Target, a bacterial CsbD family protein: MNWDQIEGRWKQMRGHVKREWGRLTDDDLDEIEGQQEKLVGLVQEAYGVKREEADRQVRNWFDRL

Starting antibody Fv, with heavy (HC) and light (LC) chains each numbered sequentially: VH: DVQLVESGGGLVQPGGSRKLSCAASGFTFSDSRMHWVRQAPEMGLEWVAYISAIDNFTYYGDTVKGRFTISRDNPKNTLFLQMTSLRSEDTAMYYCARESVDIGDPILFLGYWGQGTSVTVSS VL: NIMLTQSPSSLAVSAGERVTMSCKSTQSLVTYDGRENFLAWYQQKPGQSPKLLIYWASNRASGVPDRFTGSGSGTDFTLTINSVQPEDLAVYYCHQRKKRWTFGGGTKLEIK

All structures and binding changes here are predictions, not measurements.

## Candidate 1

Q: Are HC A53H and HC F57N predicted to favour binding or disfavour it?

A: They favour it, and both are kept. In CDR-H2, HC A53 hydrogen-bonded to target E45 through backbone, whereas histidine offers a side-chain donor suited to that acid. HC N57 still touches target E31 but loses K38. Neighbours shift too, with HC Y50 bonding to E31, so neither mutation earns sole credit.

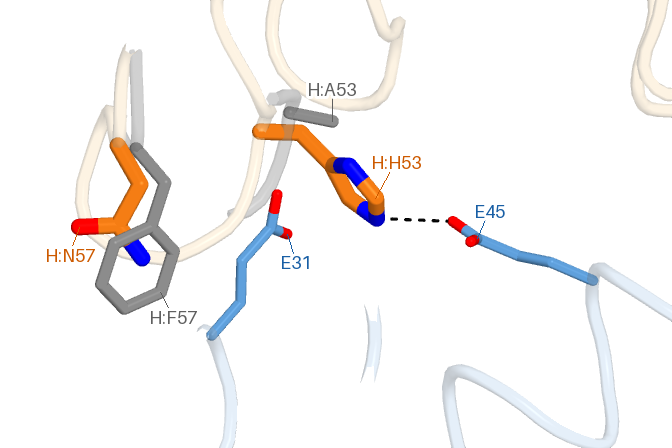
HC F57N and A53H with target E31 and E45; old side chains are gray, new ones orange and the target's blue. Throughout, dashed lines are the polar contacts of just the one model drawn; the text goes by what most predictions agree on, which may be fewer bonds.

## Candidate 2

Q: Quick sanity check on HC L108W with LC Y32T, E36A and W101Y: predicted gain, loss or wash?

A: A large loss. LC A36 cannot keep the glutamate's salt bridge to target R23, and HC W108 leaves R23 for E45. Stripping partners from that arginine may outweigh the contact LC T32 adds with target R19.

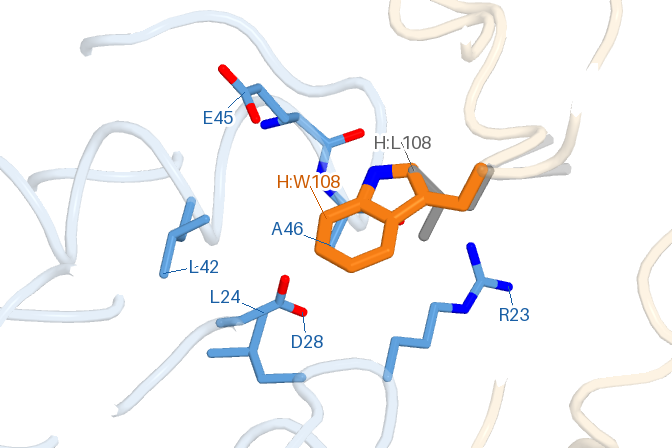
HC L108W with target R23, E45 and A46.

## Candidate 3

Q: Is HC Y59R and P106L with LC E36N and R97L a predicted upgrade?

A: No, a steep downgrade, and the model cannot place the antibody reliably. Previously, HC P106 lay against target A46, Y47 and G48, HC Y59 bonded to D27's backbone, and LC E36 paired with R23. Disturbing any of these could be responsible.

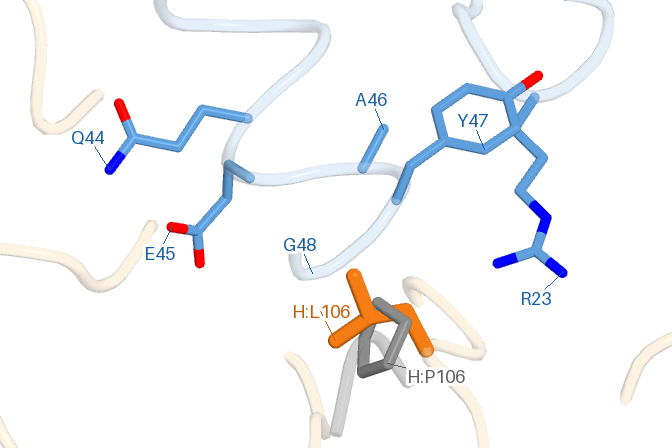
HC P106L with target R23, A46, Y47 and G48.

## Candidate 4

Q: Should LC Y32Q and R97Q help or hurt predicted binding?

A: They hurt it badly, leaving no trustworthy binding mode. LC Y32 rested on target K18, while LC R97 only grazed T25 and D28. Such modest contacts do not explain so large a drop.

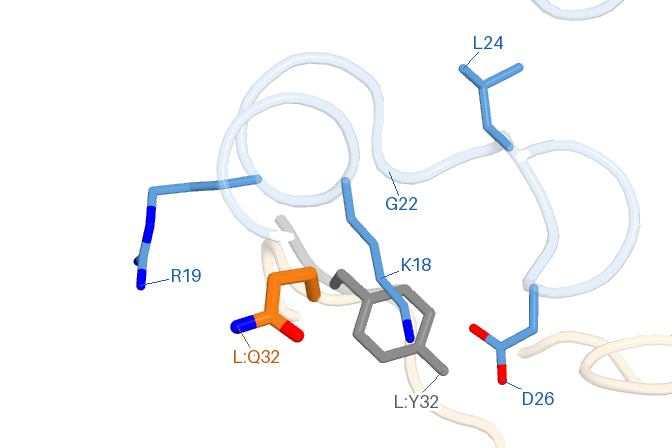
LC Y32Q with target K18, R19 and G22.

## Candidate 5

Q: HC G104R with LC E36P, R97D and K99N: gain, loss or wash in the model?

A: A heavy loss, again with uncertain docking. HC G104 had shared a backbone hydrogen bond with target G48, and LC E36 a salt bridge with R23. The LC 97 and 99 mutations also remove positive charge near target D27 and D28, plausibly a poor match for those acids.

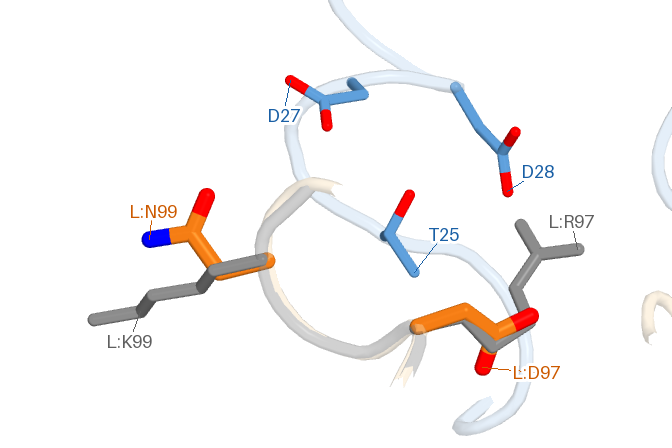
LC R97D and K99N, overlaid on the earlier pose, with target T25, D27 and D28.

## Candidate 6

Q: Do HC S52A and Y59F make a predicted upgrade?

A: No, a major downgrade. Each removes a hydroxyl in CDR-H2. HC 52 only brushes target E31 either way, but HC F59 loses the tyrosine's bond to D27's backbone and most of its packing. This acidic patch probably prefers hydrogen-bond donors.

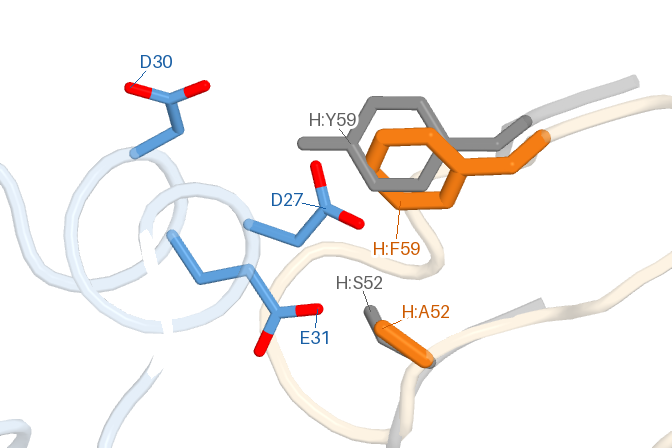
HC Y59F and S52A with target D27, D30 and E31.

## Candidate 7

Q: Are HC Y59K and LC Y32A expected to favour binding or disfavour it?

A: They favour it, and both join the best design so far. HC K59 trades the bond to target D27's backbone for salt bridges with D27 and D30, while HC R33, S52 and N57 gain polar contacts with E31. The small LC A32 touches target K18 and now R19. Charge complementarity is a likely contributor, though neither mutation is tested alone.

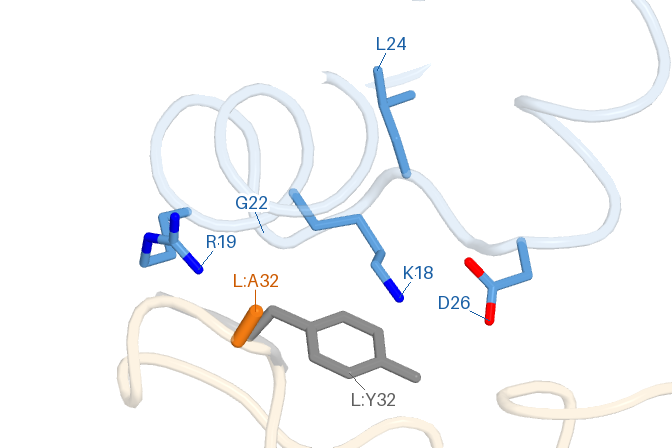
LC Y32A with target K18, R19 and G22.

## Candidate 8

Q: Quick check on HC Y50N, I54Y and K59Y with LC D33W: predicted gain, loss or wash?

A: A large loss. HC Y54 spreads further along the target helix, reaching G41 and E45, and LC W33 bonds to R19's backbone. However, HC N50 loses target E31, and the salt bridges from HC 59 and R33 to the D27–E31 patch disappear. Extra bulk apparently cannot replace those charge pairs.

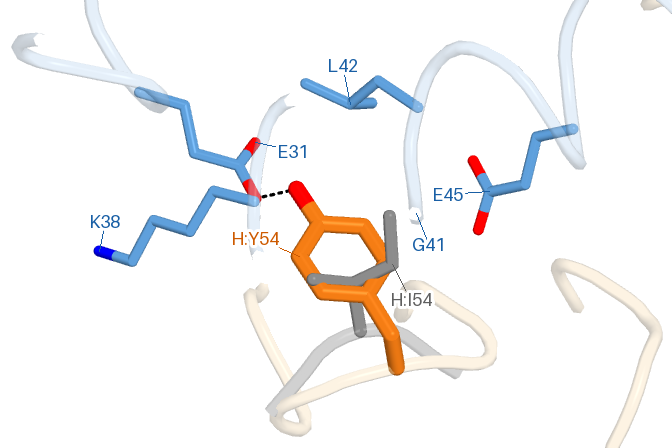
HC I54Y with target E31, K38, G41, L42 and E45.

## Candidate 9

Q: Is HC R33G and N57K with LC A32L and R100L an upgrade in the model?

A: No, a severe downgrade. Glycine at HC 33, in CDR-H1, forfeits salt bridges to target D28 and E31, and LC L100 loses its backbone bond to D27. HC K57 touches E31 without pairing with it, and LC L32 loses target R19. The missing arginines are reasonable suspects.

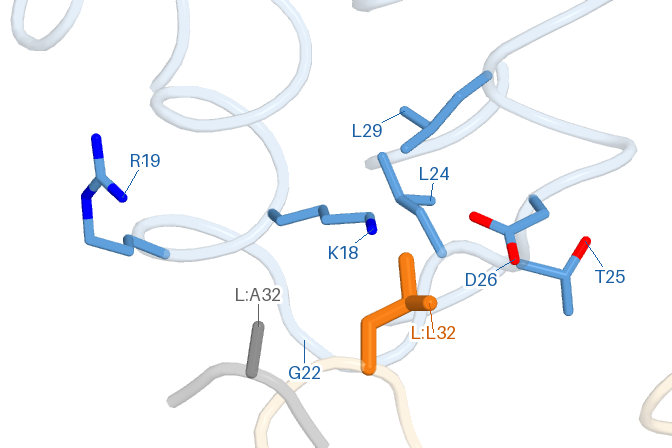
LC A32L with target K18, R19 and G22.

## Candidate 10

Q: Do HC D102Y and P106R with LC A32E and F38T help or hurt predicted binding?

A: They hurt it greatly. LC E32 gains a salt bridge to target K18, and HC R106 bonds to E45's backbone. But HC 106 loses Y47, and LC 38 no longer covers R23 and T25; HC 102 had little contact to lose. The lost packing seems to matter more than the new polar links.

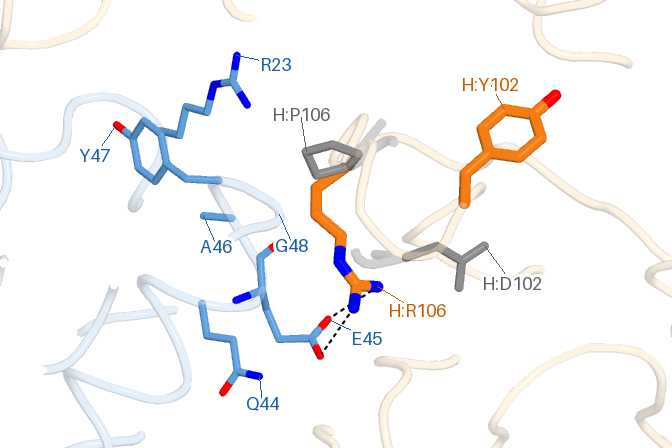
HC P106R and D102Y with target E45, A46, Y47 and G48.

## Candidate 11

Q: HC N56G, N57F and V101S with LC W101H: computed gain, loss or wash?

A: A gain, and all four are carried forward. The restored HC F57 lies against target D30 and E31, giving up asparagine's hydrogen bond. In CDR-H3, HC S101 adds a bond to E45's backbone that valine lacked. HC 56 and LC 101 make no lasting contact before or after. The additions may offset the loss of HC R33 and Y50's links to target E31, and HC E99's approach to the like-charged E45.

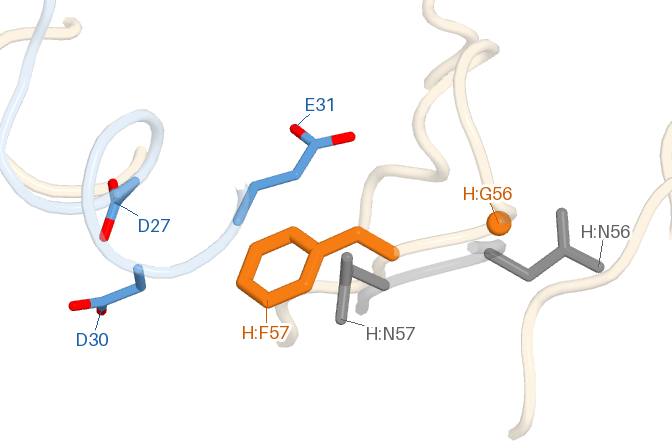
HC N57F and N56G with target D27, D30 and E31.

## Candidate 12

Q: Are HC S52I and L108H a predicted upgrade?

A: No, a downgrade. Isoleucine at HC 52 touches target E31 but cannot hydrogen-bond to it as serine did. HC H108 keeps E45 and A46 but loses R23, as tryptophan did, suggesting leucine fits this spot better. HC S101 also loses its bond to E45.

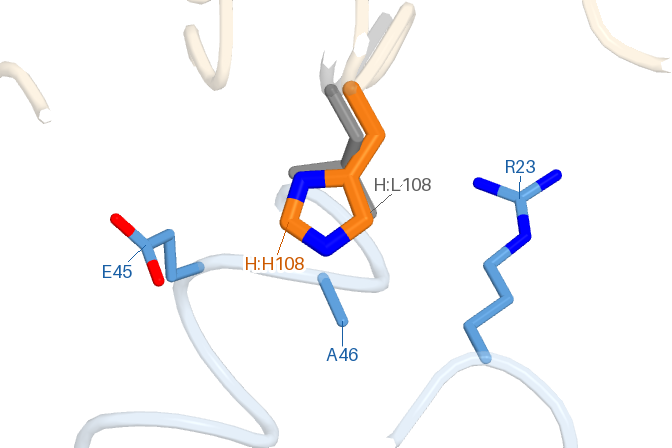
HC L108H with target R23, E45 and A46.

## Candidate 13

Q: Are HC G104T and LC R97T modelled to favour binding or disfavour it?

A: They strongly disfavour it. HC 104 loses its backbone bond to target G48, and nearby HC S101 and P106 lose hydrogen bonds too, perhaps because the loop needs glycine's flexibility. LC T97 still skims target T25 but no longer reaches D28.

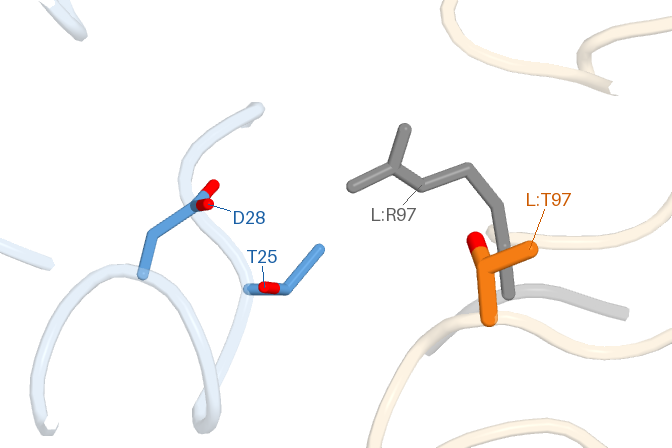
LC R97T with target T25 and D28.

## Candidate 14

Q: Quick check on HC F57S and LC R100K: predicted gain, loss or wash?

A: A loss. LC K100 preserves the backbone bond to target D27, and LC R97 even gains a salt bridge to D28. HC S57 keeps target E31 but loses D30, so the ring's missing surface is a possible cause.

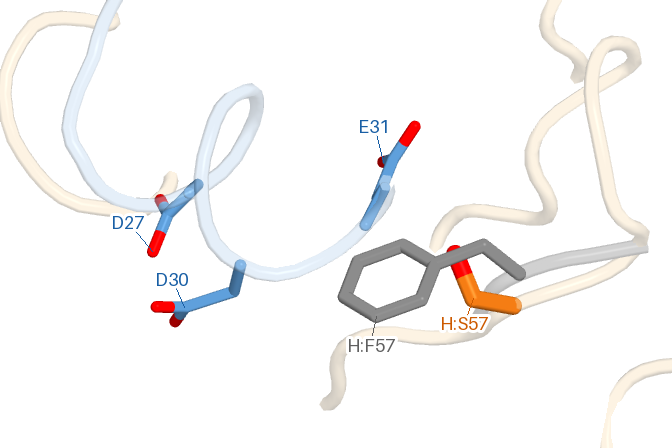
HC F57S with target D27, D30 and E31.

## Candidate 15

Q: Is HC Y50L, F57Y and G104L with LC T31S an expected upgrade?

A: No, a sharp downgrade. HC Y57 still covers target D30 and E31, LC S31 still meets G22, and HC 50 loses only a faint touch on D27. The clearest casualty is HC 104's backbone bond to target G48, again pointing towards glycine.

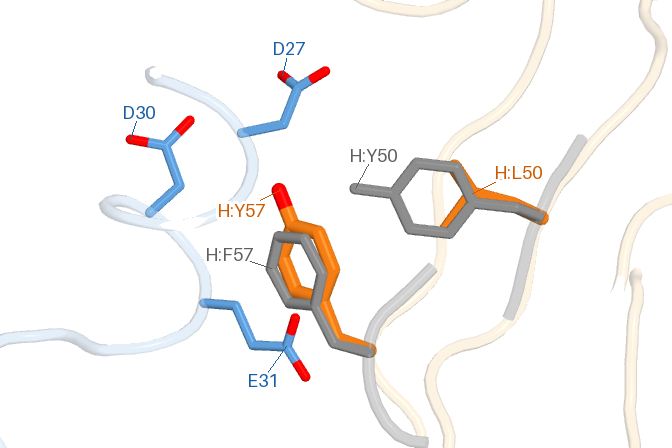
HC F57Y and Y50L with target D27, D30 and E31.

## Candidate 16

Q: Do HC R33L and K59A help or hurt predicted binding?

A: They hurt it severely, and no dependable pose emerges. HC R33 had paired with target D28, and HC K59 with D27 and D30. Neutral replacements cannot form those salt bridges, which probably anchor the complex.

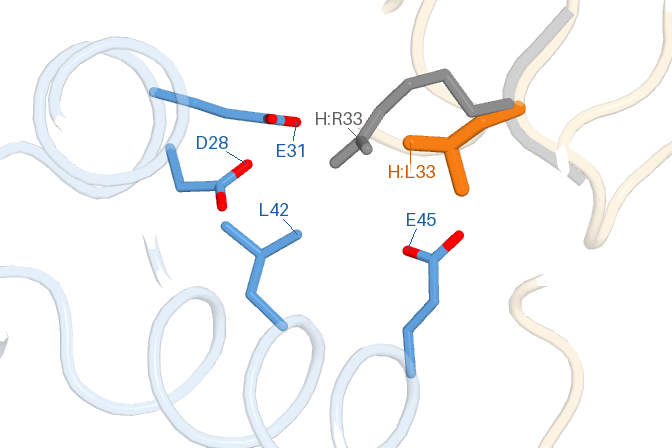
HC R33L, overlaid on the earlier pose, with target D28, E31 and E45.

## Candidate 17

Q: HC P106E and LC R100Y: gain, loss or wash in the model?

A: A large loss. LC Y100 keeps the backbone bond to target D27 but removes positive charge beside it. HC E106 retains target Y47 and G48 while losing A46 and a backbone bond to R23. Proline may hold CDR-H3 in the shape those contacts need.

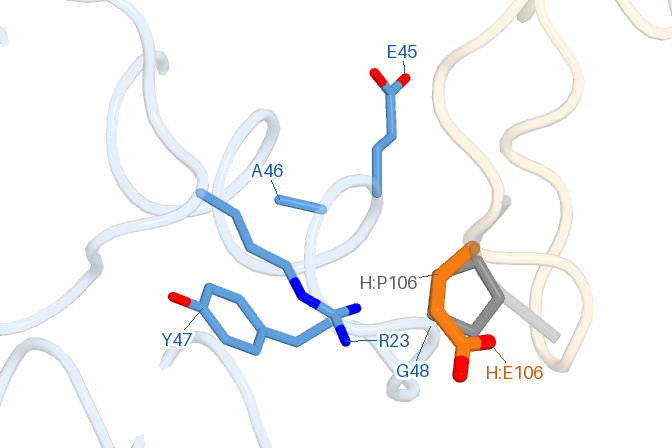
HC P106E with target R23, A46, Y47 and G48.

## What the target wants

Candidate 11 is the best overall, predicted to bind far better than the start through a confidently modelled interface. It carries HC A53H, N56G, Y59K and V101S, plus LC Y32A and W101H.

Final sequence: VH: DVQLVESGGGLVQPGGSRKLSCAASGFTFSDSRMHWVRQAPEMGLEWVAYISHIDGFTKYGDTVKGRFTISRDNPKNTLFLQMTSLRSEDTAMYYCARESSDIGDPILFLGYWGQGTSVTVSS VL: NIMLTQSPSSLAVSAGERVTMSCKSTQSLVTADGRENFLAWYQQKPGQSPKLLIYWASNRASGVPDRFTGSGSGTDFTLTINSVQPEDLAVYYCHQRKKRHTFGGGTKLEIK

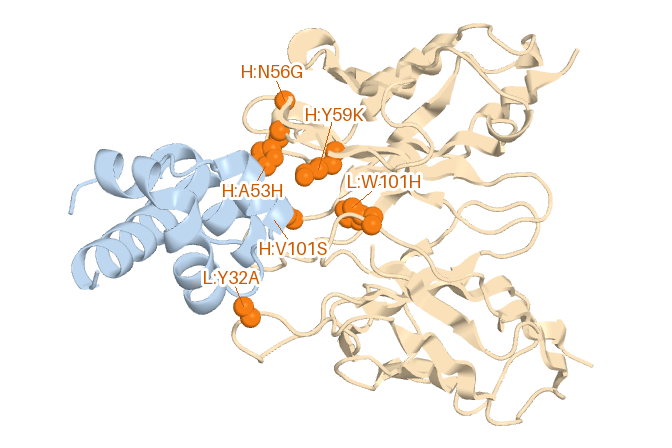
The final complex, with the target pale blue, the binder pale orange and side chains that differ from the start as orange spheres.

Since mutations came in groups, individual preferences are inferences. The predictions favour positive charge facing the target's acidic helix: HC R33 for D28 and HC K59 for D27 and D30. They also favour hydrogen-bond donors at HC S52, for target E31, and at HC H53 and S101, for E45. HC F57 and I54 supply packing along the helices.

Target A46–G48 appears to suit the compact HC G104 and P106. Target R23 is best served by an acid, LC E36, alongside hydrophobic HC L108, LC F38 and LC W56. A small side chain suffices at LC 32.

The predictions argue against neutralising HC 33 or 59, replacing HC G104 or P106, or uncovering target R23. LC R97 and R100 also look worth keeping: every candidate that changed either fared worse, although their contacts do not fully explain why.